# A nanobody against an Aeromicrobium DUF192 domain-containing protein

The target, a DUF192 domain-containing protein from Aeromicrobium: MTRLIVDGRDVAPVEIADTARSRRRGLLGRDGIDGALWLRPCRHVHGLRMRFDLDIAHVTRSGHVIAVDVLRRNRLGSFQRGTASIIEAERGAFEQWGLVAGSHVAAEPAS

The starting nanobody, numbered sequentially along the chain: EVQLVESGGGQVETGGSLRLSCQASGSISDIVLMAWFRQRPGKEREFVATILVDDGFTTYGSSVKGRFTISRDNAKSTVYLQMNSLKPEDTAVYYCYAFTDMSQSWGQGTQVTVSS

All structures and binding outcomes described here were predicted by computation, and none was measured.

## The CDR3 flank and the CDR2 loop

The Y97K mutation, in the binder's CDR3, was predicted to impair binding. Tyr97 had rested against the target's Leu76 and Phe79, and with lysine there the nanobody could not be placed reliably. A flexible, charged side chain was probably a poor substitute for a ring beside these hydrophobic residues. The starting design remained the parent sequence, the best so far and the basis for further mutations.

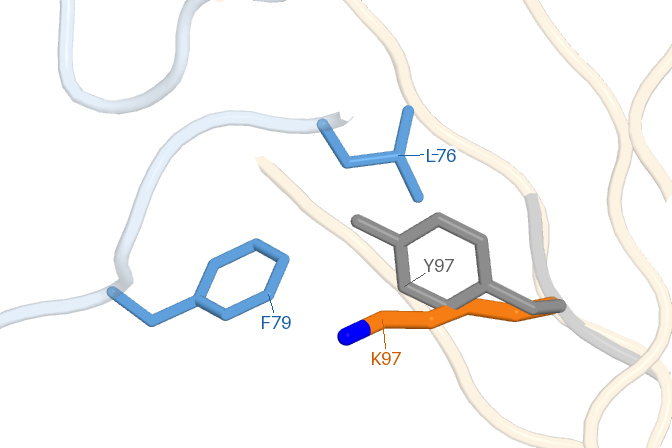
Y97K overlaid on the parent's pose near target Leu76 and Phe79, with the old side chain gray, the new one orange and target residues blue. These views use one predicted model apiece and draw its polar contacts as dashes; some don't hold up in repeat predictions, and the text doesn't count them.

D54S, in CDR2, scored level with the parent sequence and was not kept. Binder Asp54 had formed a salt bridge with Arg24, in a target helix, whereas serine made no lasting contact. Binder Leu52 also lost touch with target Arg49, and binder Asp101 lost a backbone hydrogen bond to target Arg43. The salt bridge apparently contributed little.

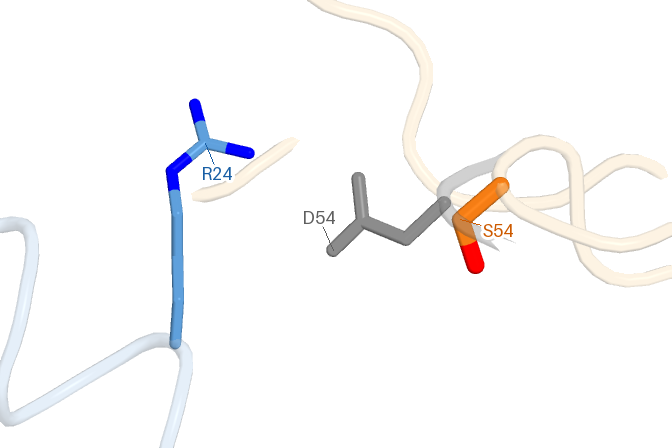
D54S shown with target Arg24.

Combining L33F, L52D, F99W and D101F also left the modelled interaction about as strong as before, and the parent was retained. In the binder, Phe33 added a contact with target Leu48, Asp52 paired with target Arg49, and Trp99 hydrogen-bonded to target His44. Phe101 gave up a salt bridge to target Arg23 but lay against Arg23, Arg24, Leu39 and Cys42. Elsewhere, new backbone hydrogen bonds reached target His44, while contacts from binder Phe37, Asp55 and Phe57 were lost. Gains and losses may have cancelled.

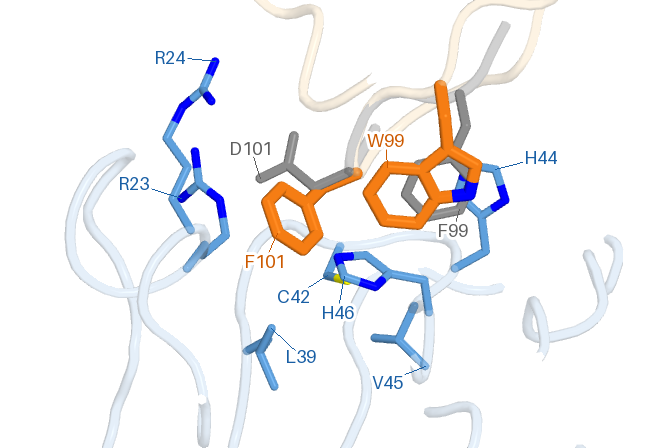
D101F and F99W among target Arg23, Arg24, Leu39, Cys42 and His44 to His46.

The F57S variant scored far below the parent sequence. In CDR2, Phe57 had spanned the target loop residues Leu48, Arg49 and Asn74, and its replacement left no dependable model of the complex. A ring offers a broad face to both a leucine and the long stem of an arginine, a surface that serine was presumably too small to cover.

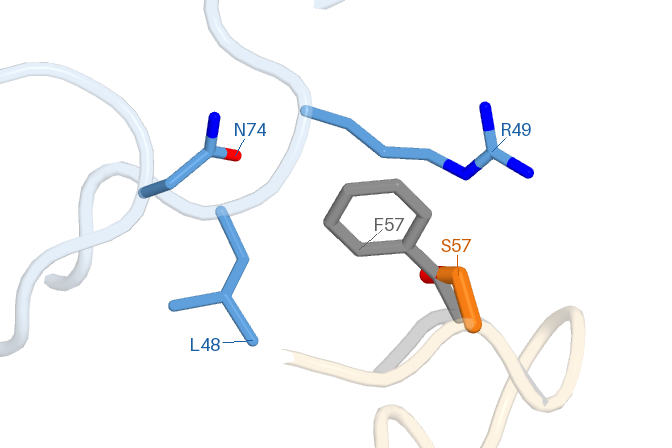
F57S overlaid on the parent's pose beside target Leu48, Arg49 and Asn74.

Together, I31D, F57Y, F99M and S103D were predicted to improve binding. In CDR1, Ile31 had made a backbone hydrogen bond to target Arg24, and Asp31 now met that arginine with a salt bridge. Binder Tyr57 preserved the phenylalanine's contacts and added a hydrogen bond to target Asn74. In CDR3, Met99 covered target His44, Val45 and His46 as Phe99 had, and Asp103, like the serine before it, only grazed His44. Binder Thr50 and Asp55 each lost some packing.

The new polar interactions were plausible contributors, although no mutation could be credited individually. All four were carried into the new parent sequence.

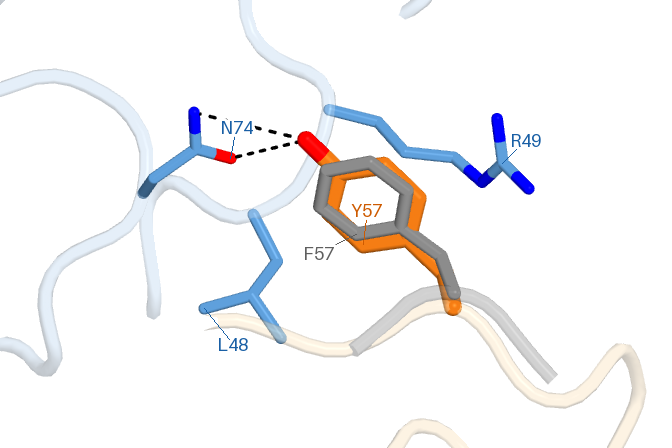
F57Y with target Leu48, Arg49 and Asn74.

Y57I was computed to be strongly unfavorable. Of the tyrosine's three target partners, isoleucine reached only Arg49, so the Leu48 contact and the Asn74 hydrogen bond disappeared. Binder Asp54 gained a salt bridge with target Arg24, which evidently did not compensate. Hydrophobicity alone seemed insufficient at position 57 without the reach and flat shape of a ring.

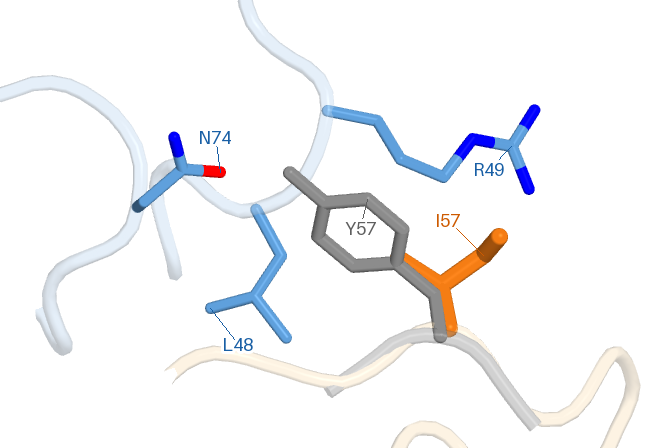
Y57I with target Leu48, Arg49 and Asn74.

## Contacts across CDR2 and CDR3

With D55T, Y97Q, M99F and D101S, the modelled interaction became much weaker. The binder lost two salt bridges, from Asp55 to target Arg49 and from Asp101 to target Arg23. Its Gln97 only brushed target Leu76, where tyrosine had sat firmly, and its Phe99 missed target His46. Contact with target Leu48 passed from binder Leu33 to Thr50. Removing two acids that faced arginines was a likely cost, though it could not be separated from the other changes.

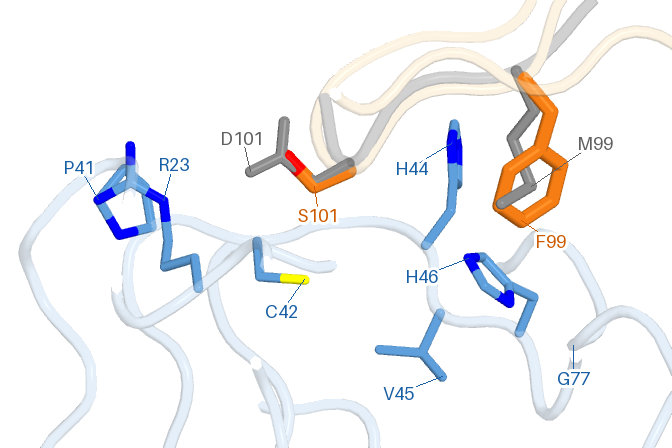
M99F and D101S with target residues including Arg23, His44, Val45 and His46.

A variant carrying L52T, Y57K, T59S and Q104W scored below the parent sequence. In CDR2, Thr52 and Ser59 both shifted onto target Arg49, the threonine forming a hydrogen bond, while Lys57 brought a positive charge close to that same arginine. All three positions lost their contacts with target Leu48, and positions 57 and 59 also left Asn74, although binder Phe47 and Thr50 partly filled in. In CDR3, Trp104 added target Arg43 to the glutamine's partners, His44 and Phe79. Charge repulsion and the missing ring at position 57 may have outweighed these additions.

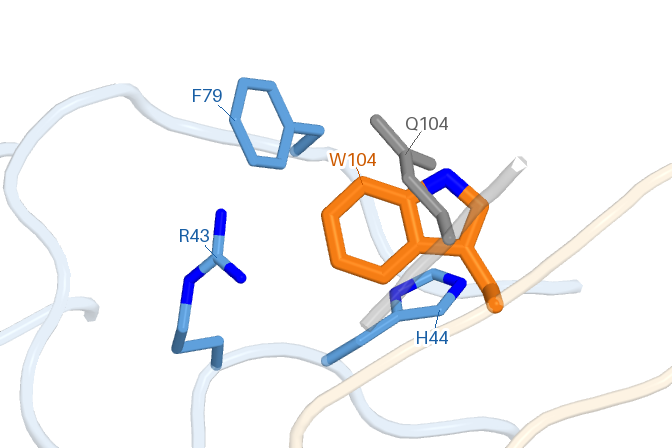
Q104W beside target Arg43, His44 and Phe79.

Y57Q was predicted to destabilize the complex severely. The tyrosine's contacts with target Leu48, Arg49 and Asn74 gave way to an uncertain binding arrangement. Glutamine can form hydrogen bonds, so the result suggested that this ability could not replace an aromatic surface.

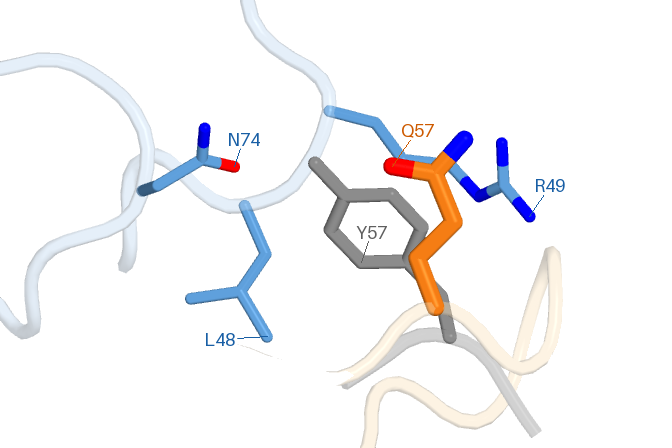
Y57Q overlaid on the parent's pose near target Leu48, Arg49 and Asn74.

D54V was computed to be favorable and became part of the parent sequence. Neither the aspartate in this parent nor the valine held a persistent contact with the target, so the contacts did not explain the gain. Because serine had made no difference earlier, removal of the charge was probably not the whole reason.

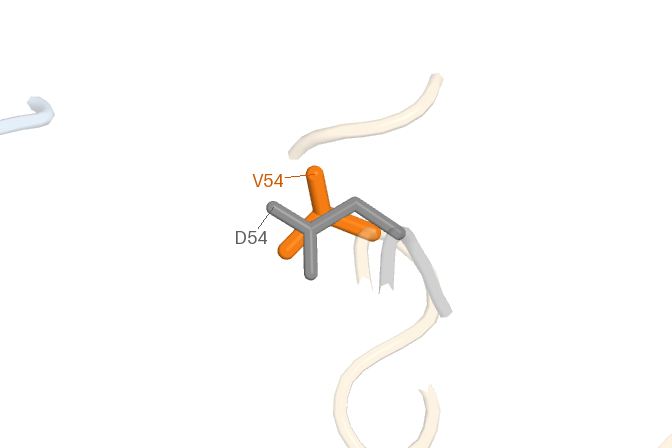
D54V, with no target residue near enough to be drawn.

## The CDR1 loop

D31Y was predicted to impair binding greatly. Binder Asp31 touched target Arg24 only lightly in this parent's model, yet the tyrosine variant could not be positioned with confidence. That light contact did not account for so large an effect, although the bulk of the ring or the loss of a negative charge near the arginine might have mattered.

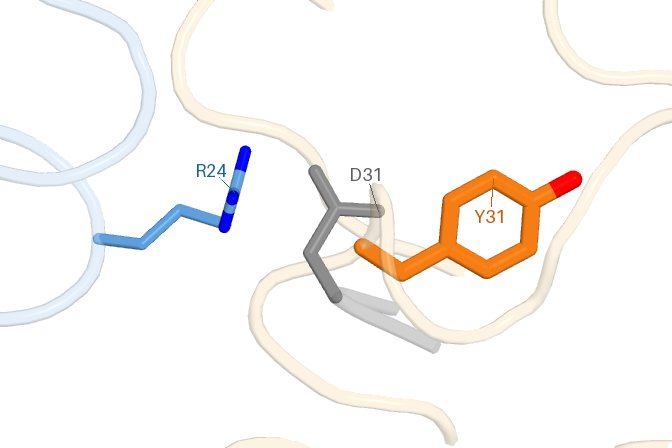
D31Y beside target Arg24.

With L33V, the modelled interaction grew stronger, and the mutation was carried forward. Binder Leu33 had touched target His46, Leu48 and Leu76, while the shorter valine kept only His46 and Leu48. Binder Leu52 also lost its contact with Leu48. The gain thus came with fewer contacts, which left its cause unclear. Valine may simply have fitted more comfortably, although the larger phenylalanine had been tolerated here in an earlier combination.

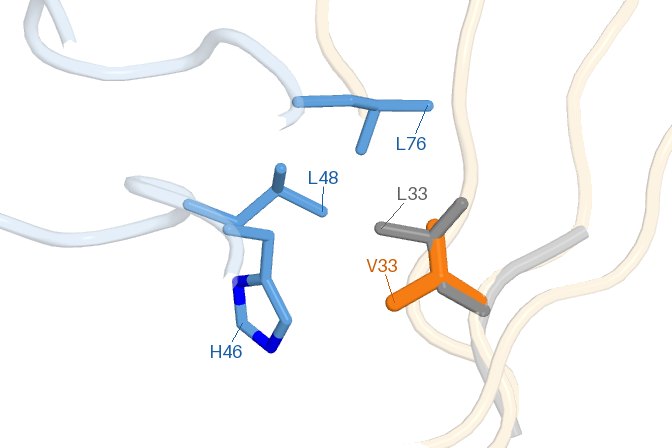
L33V with target His46, Leu48 and Leu76.

## Position 57 and the middle of CDR3

The combination of S29V, A35S, Y57R and D101N scored far below the parent sequence and yielded no trustworthy model of the complex. Binder Ser29 had made no regular target contact, and Ala35 had only skimmed target Leu76. The other two mutations removed more: the Tyr57 ring became a positive side chain where target Arg49 had been its neighbor, and Asp101 lost the charge that paired with target Arg23. These were the likelier causes, though neither was isolated.

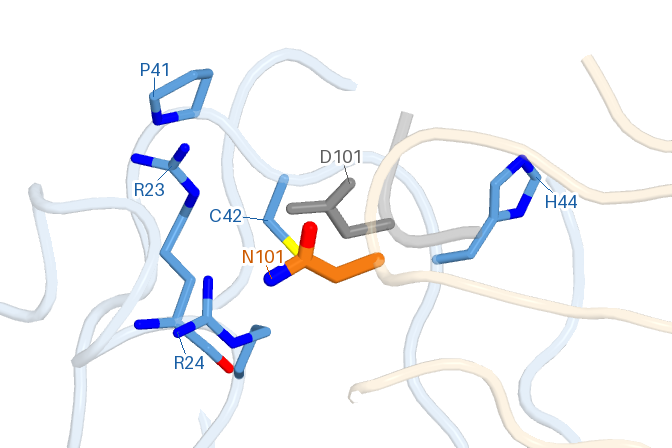
D101N with target Arg23, Arg24, Pro41, Cys42 and His44.

Y57N was also computed to be highly unfavorable. With asparagine replacing the ring that joined target Leu48, Arg49 and Asn74, the binder's placement became uncertain. As with serine and glutamine, a polar side chain apparently could not supply the necessary surface.

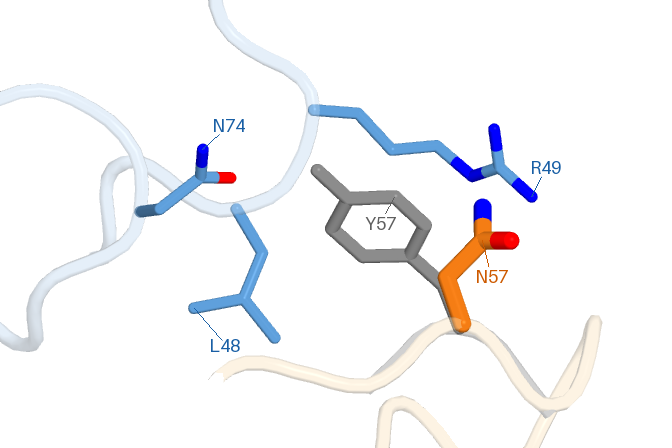
Y57N overlaid on the parent's pose beside target Leu48, Arg49 and Asn74.

The M102D mutation was predicted to destabilize the complex sharply. In CDR3, Met102 had lain along the target loop residues Pro41, Cys42 and Arg43, and the aspartate variant gave no reliable structure of the complex. An acid might seem a natural partner for Arg43, but the methionine probably served as a long nonpolar surface against the loop. Aspartate is shorter and costly to remove from water.

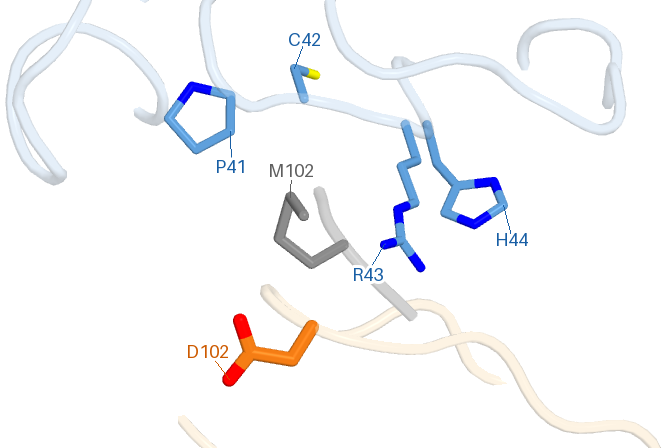
M102D overlaid on the parent's pose near target Pro41, Cys42, Arg43 and His44.

Introducing D31S, D55N, D101Y and D103T made the modelled interaction far weaker. Binder Ser31 lost contact with target Arg24, and Asn55 only grazed target Arg49, where aspartate had formed a salt bridge. Binder Tyr101 kept its backbone hydrogen bonds but traded the Arg23 salt bridge for nonionic contacts with target Arg23, Arg24 and Cys42, while Thr103 remained peripheral. Binder Val33 and Leu52 gained hydrophobic contacts, and Thr59 lost a hydrogen bond to the backbone of target Asn74. Stripping four negative charges from a binder facing several arginines plausibly explained the decline.

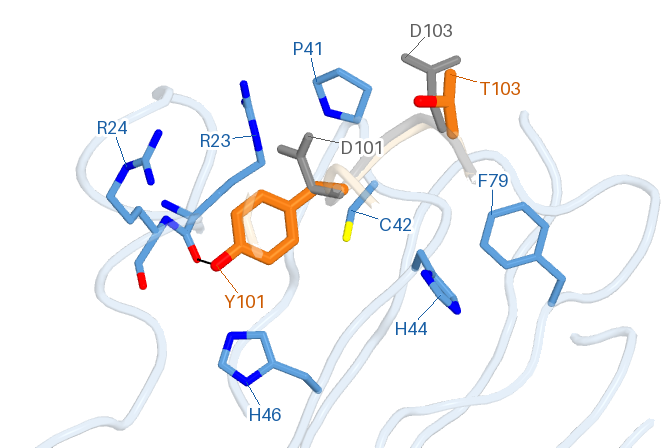
D101Y and D103T with target residues including Arg23, Arg24, Cys42, His44 and Phe79.

A variant with T50I, Y57G, M99N and D101I scored far below the parent sequence, and its position on the target was unresolved. In the parent, binder Thr50 had touched target Leu76, Met99 had covered target His44 to His46, and Asp101 had paired with target Arg23. Glycine also removed the entire side chain at binder position 57. Given the earlier single mutations there, that loss alone might have sufficed.

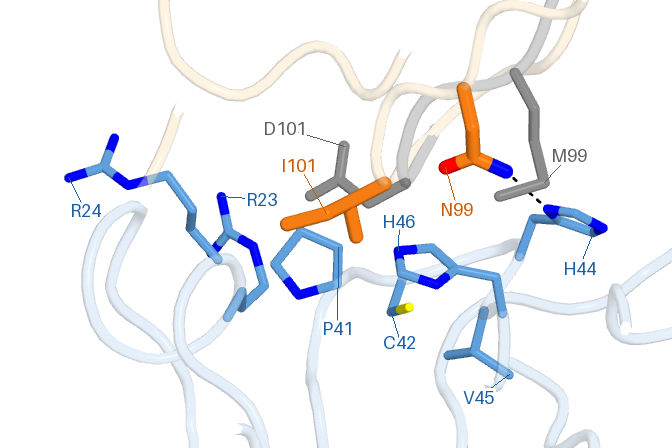
D101I and M99N with target residues including Arg23, His44, Val45 and His46.

D101S on its own was predicted to impair binding, and the parent sequence was retained. Serine preserved the backbone hydrogen bonds to target Arg43 and His44 but lost the salt bridge to Arg23, suggesting that the side chain contributed beyond its backbone pairing. Phenylalanine had been tolerated here in an earlier combination, perhaps because its added contacts or the accompanying mutations made up the difference.

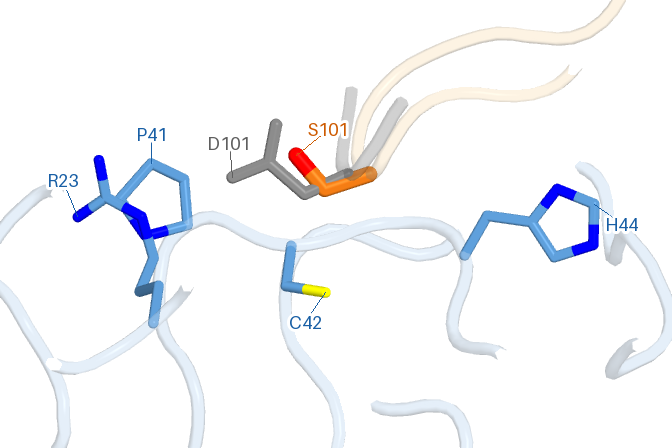
D101S with target Arg23, Pro41, Cys42 and His44.

## The interface as a whole

The best design carried I31D, L33V, D54V, F57Y, F99M and S103D. It scored far above the starting nanobody, and its interface was predicted with confidence.

Its sequence: EVQLVESGGGQVETGGSLRLSCQASGSISDDVVMAWFRQRPGKEREFVATILVVDGYTTYGSSVKGRFTISRDNAKSTVYLQMNSLKPEDTAVYYCYAMTDMDQSWGQGTQVTVSS

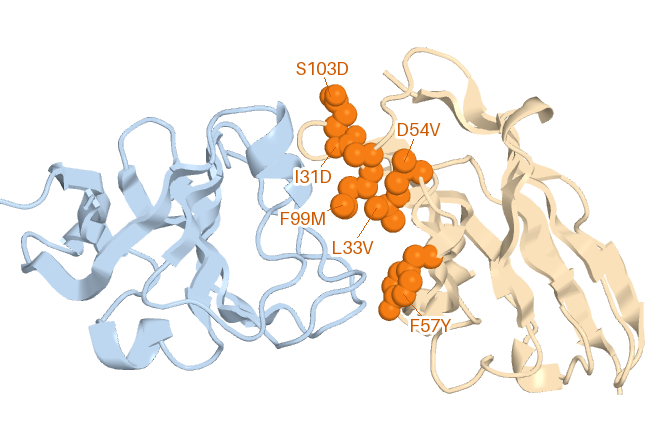
The final complex, with the target pale blue, the binder pale orange and side chains that differ from the start as orange spheres.

The predictions favored, above all, an aromatic ring at binder position 57 against target Leu48, Arg49 and Asn74, with tyrosine also offering a hydrogen bond. They supported two further surfaces for packing: binder Tyr97 against target Leu76, and binder Met102 along target Pro41 to Arg43. Binder position 99 accommodated large, mostly nonpolar side chains over target His44 to His46. Valine was preferred to leucine at position 33 and to aspartate at position 54, for reasons the contacts left open.

Around this core, the models favored binder acids facing target arginines: Asp101 at Arg23, alongside its backbone pairing with Arg43 and His44, and, on less direct evidence, Asp31 at Arg24 and Asp55 at Arg49. They disfavored nonaromatic residues at binder position 57, lysine at 97, aspartate at 102, tyrosine at 31 and the removal of several acids at once.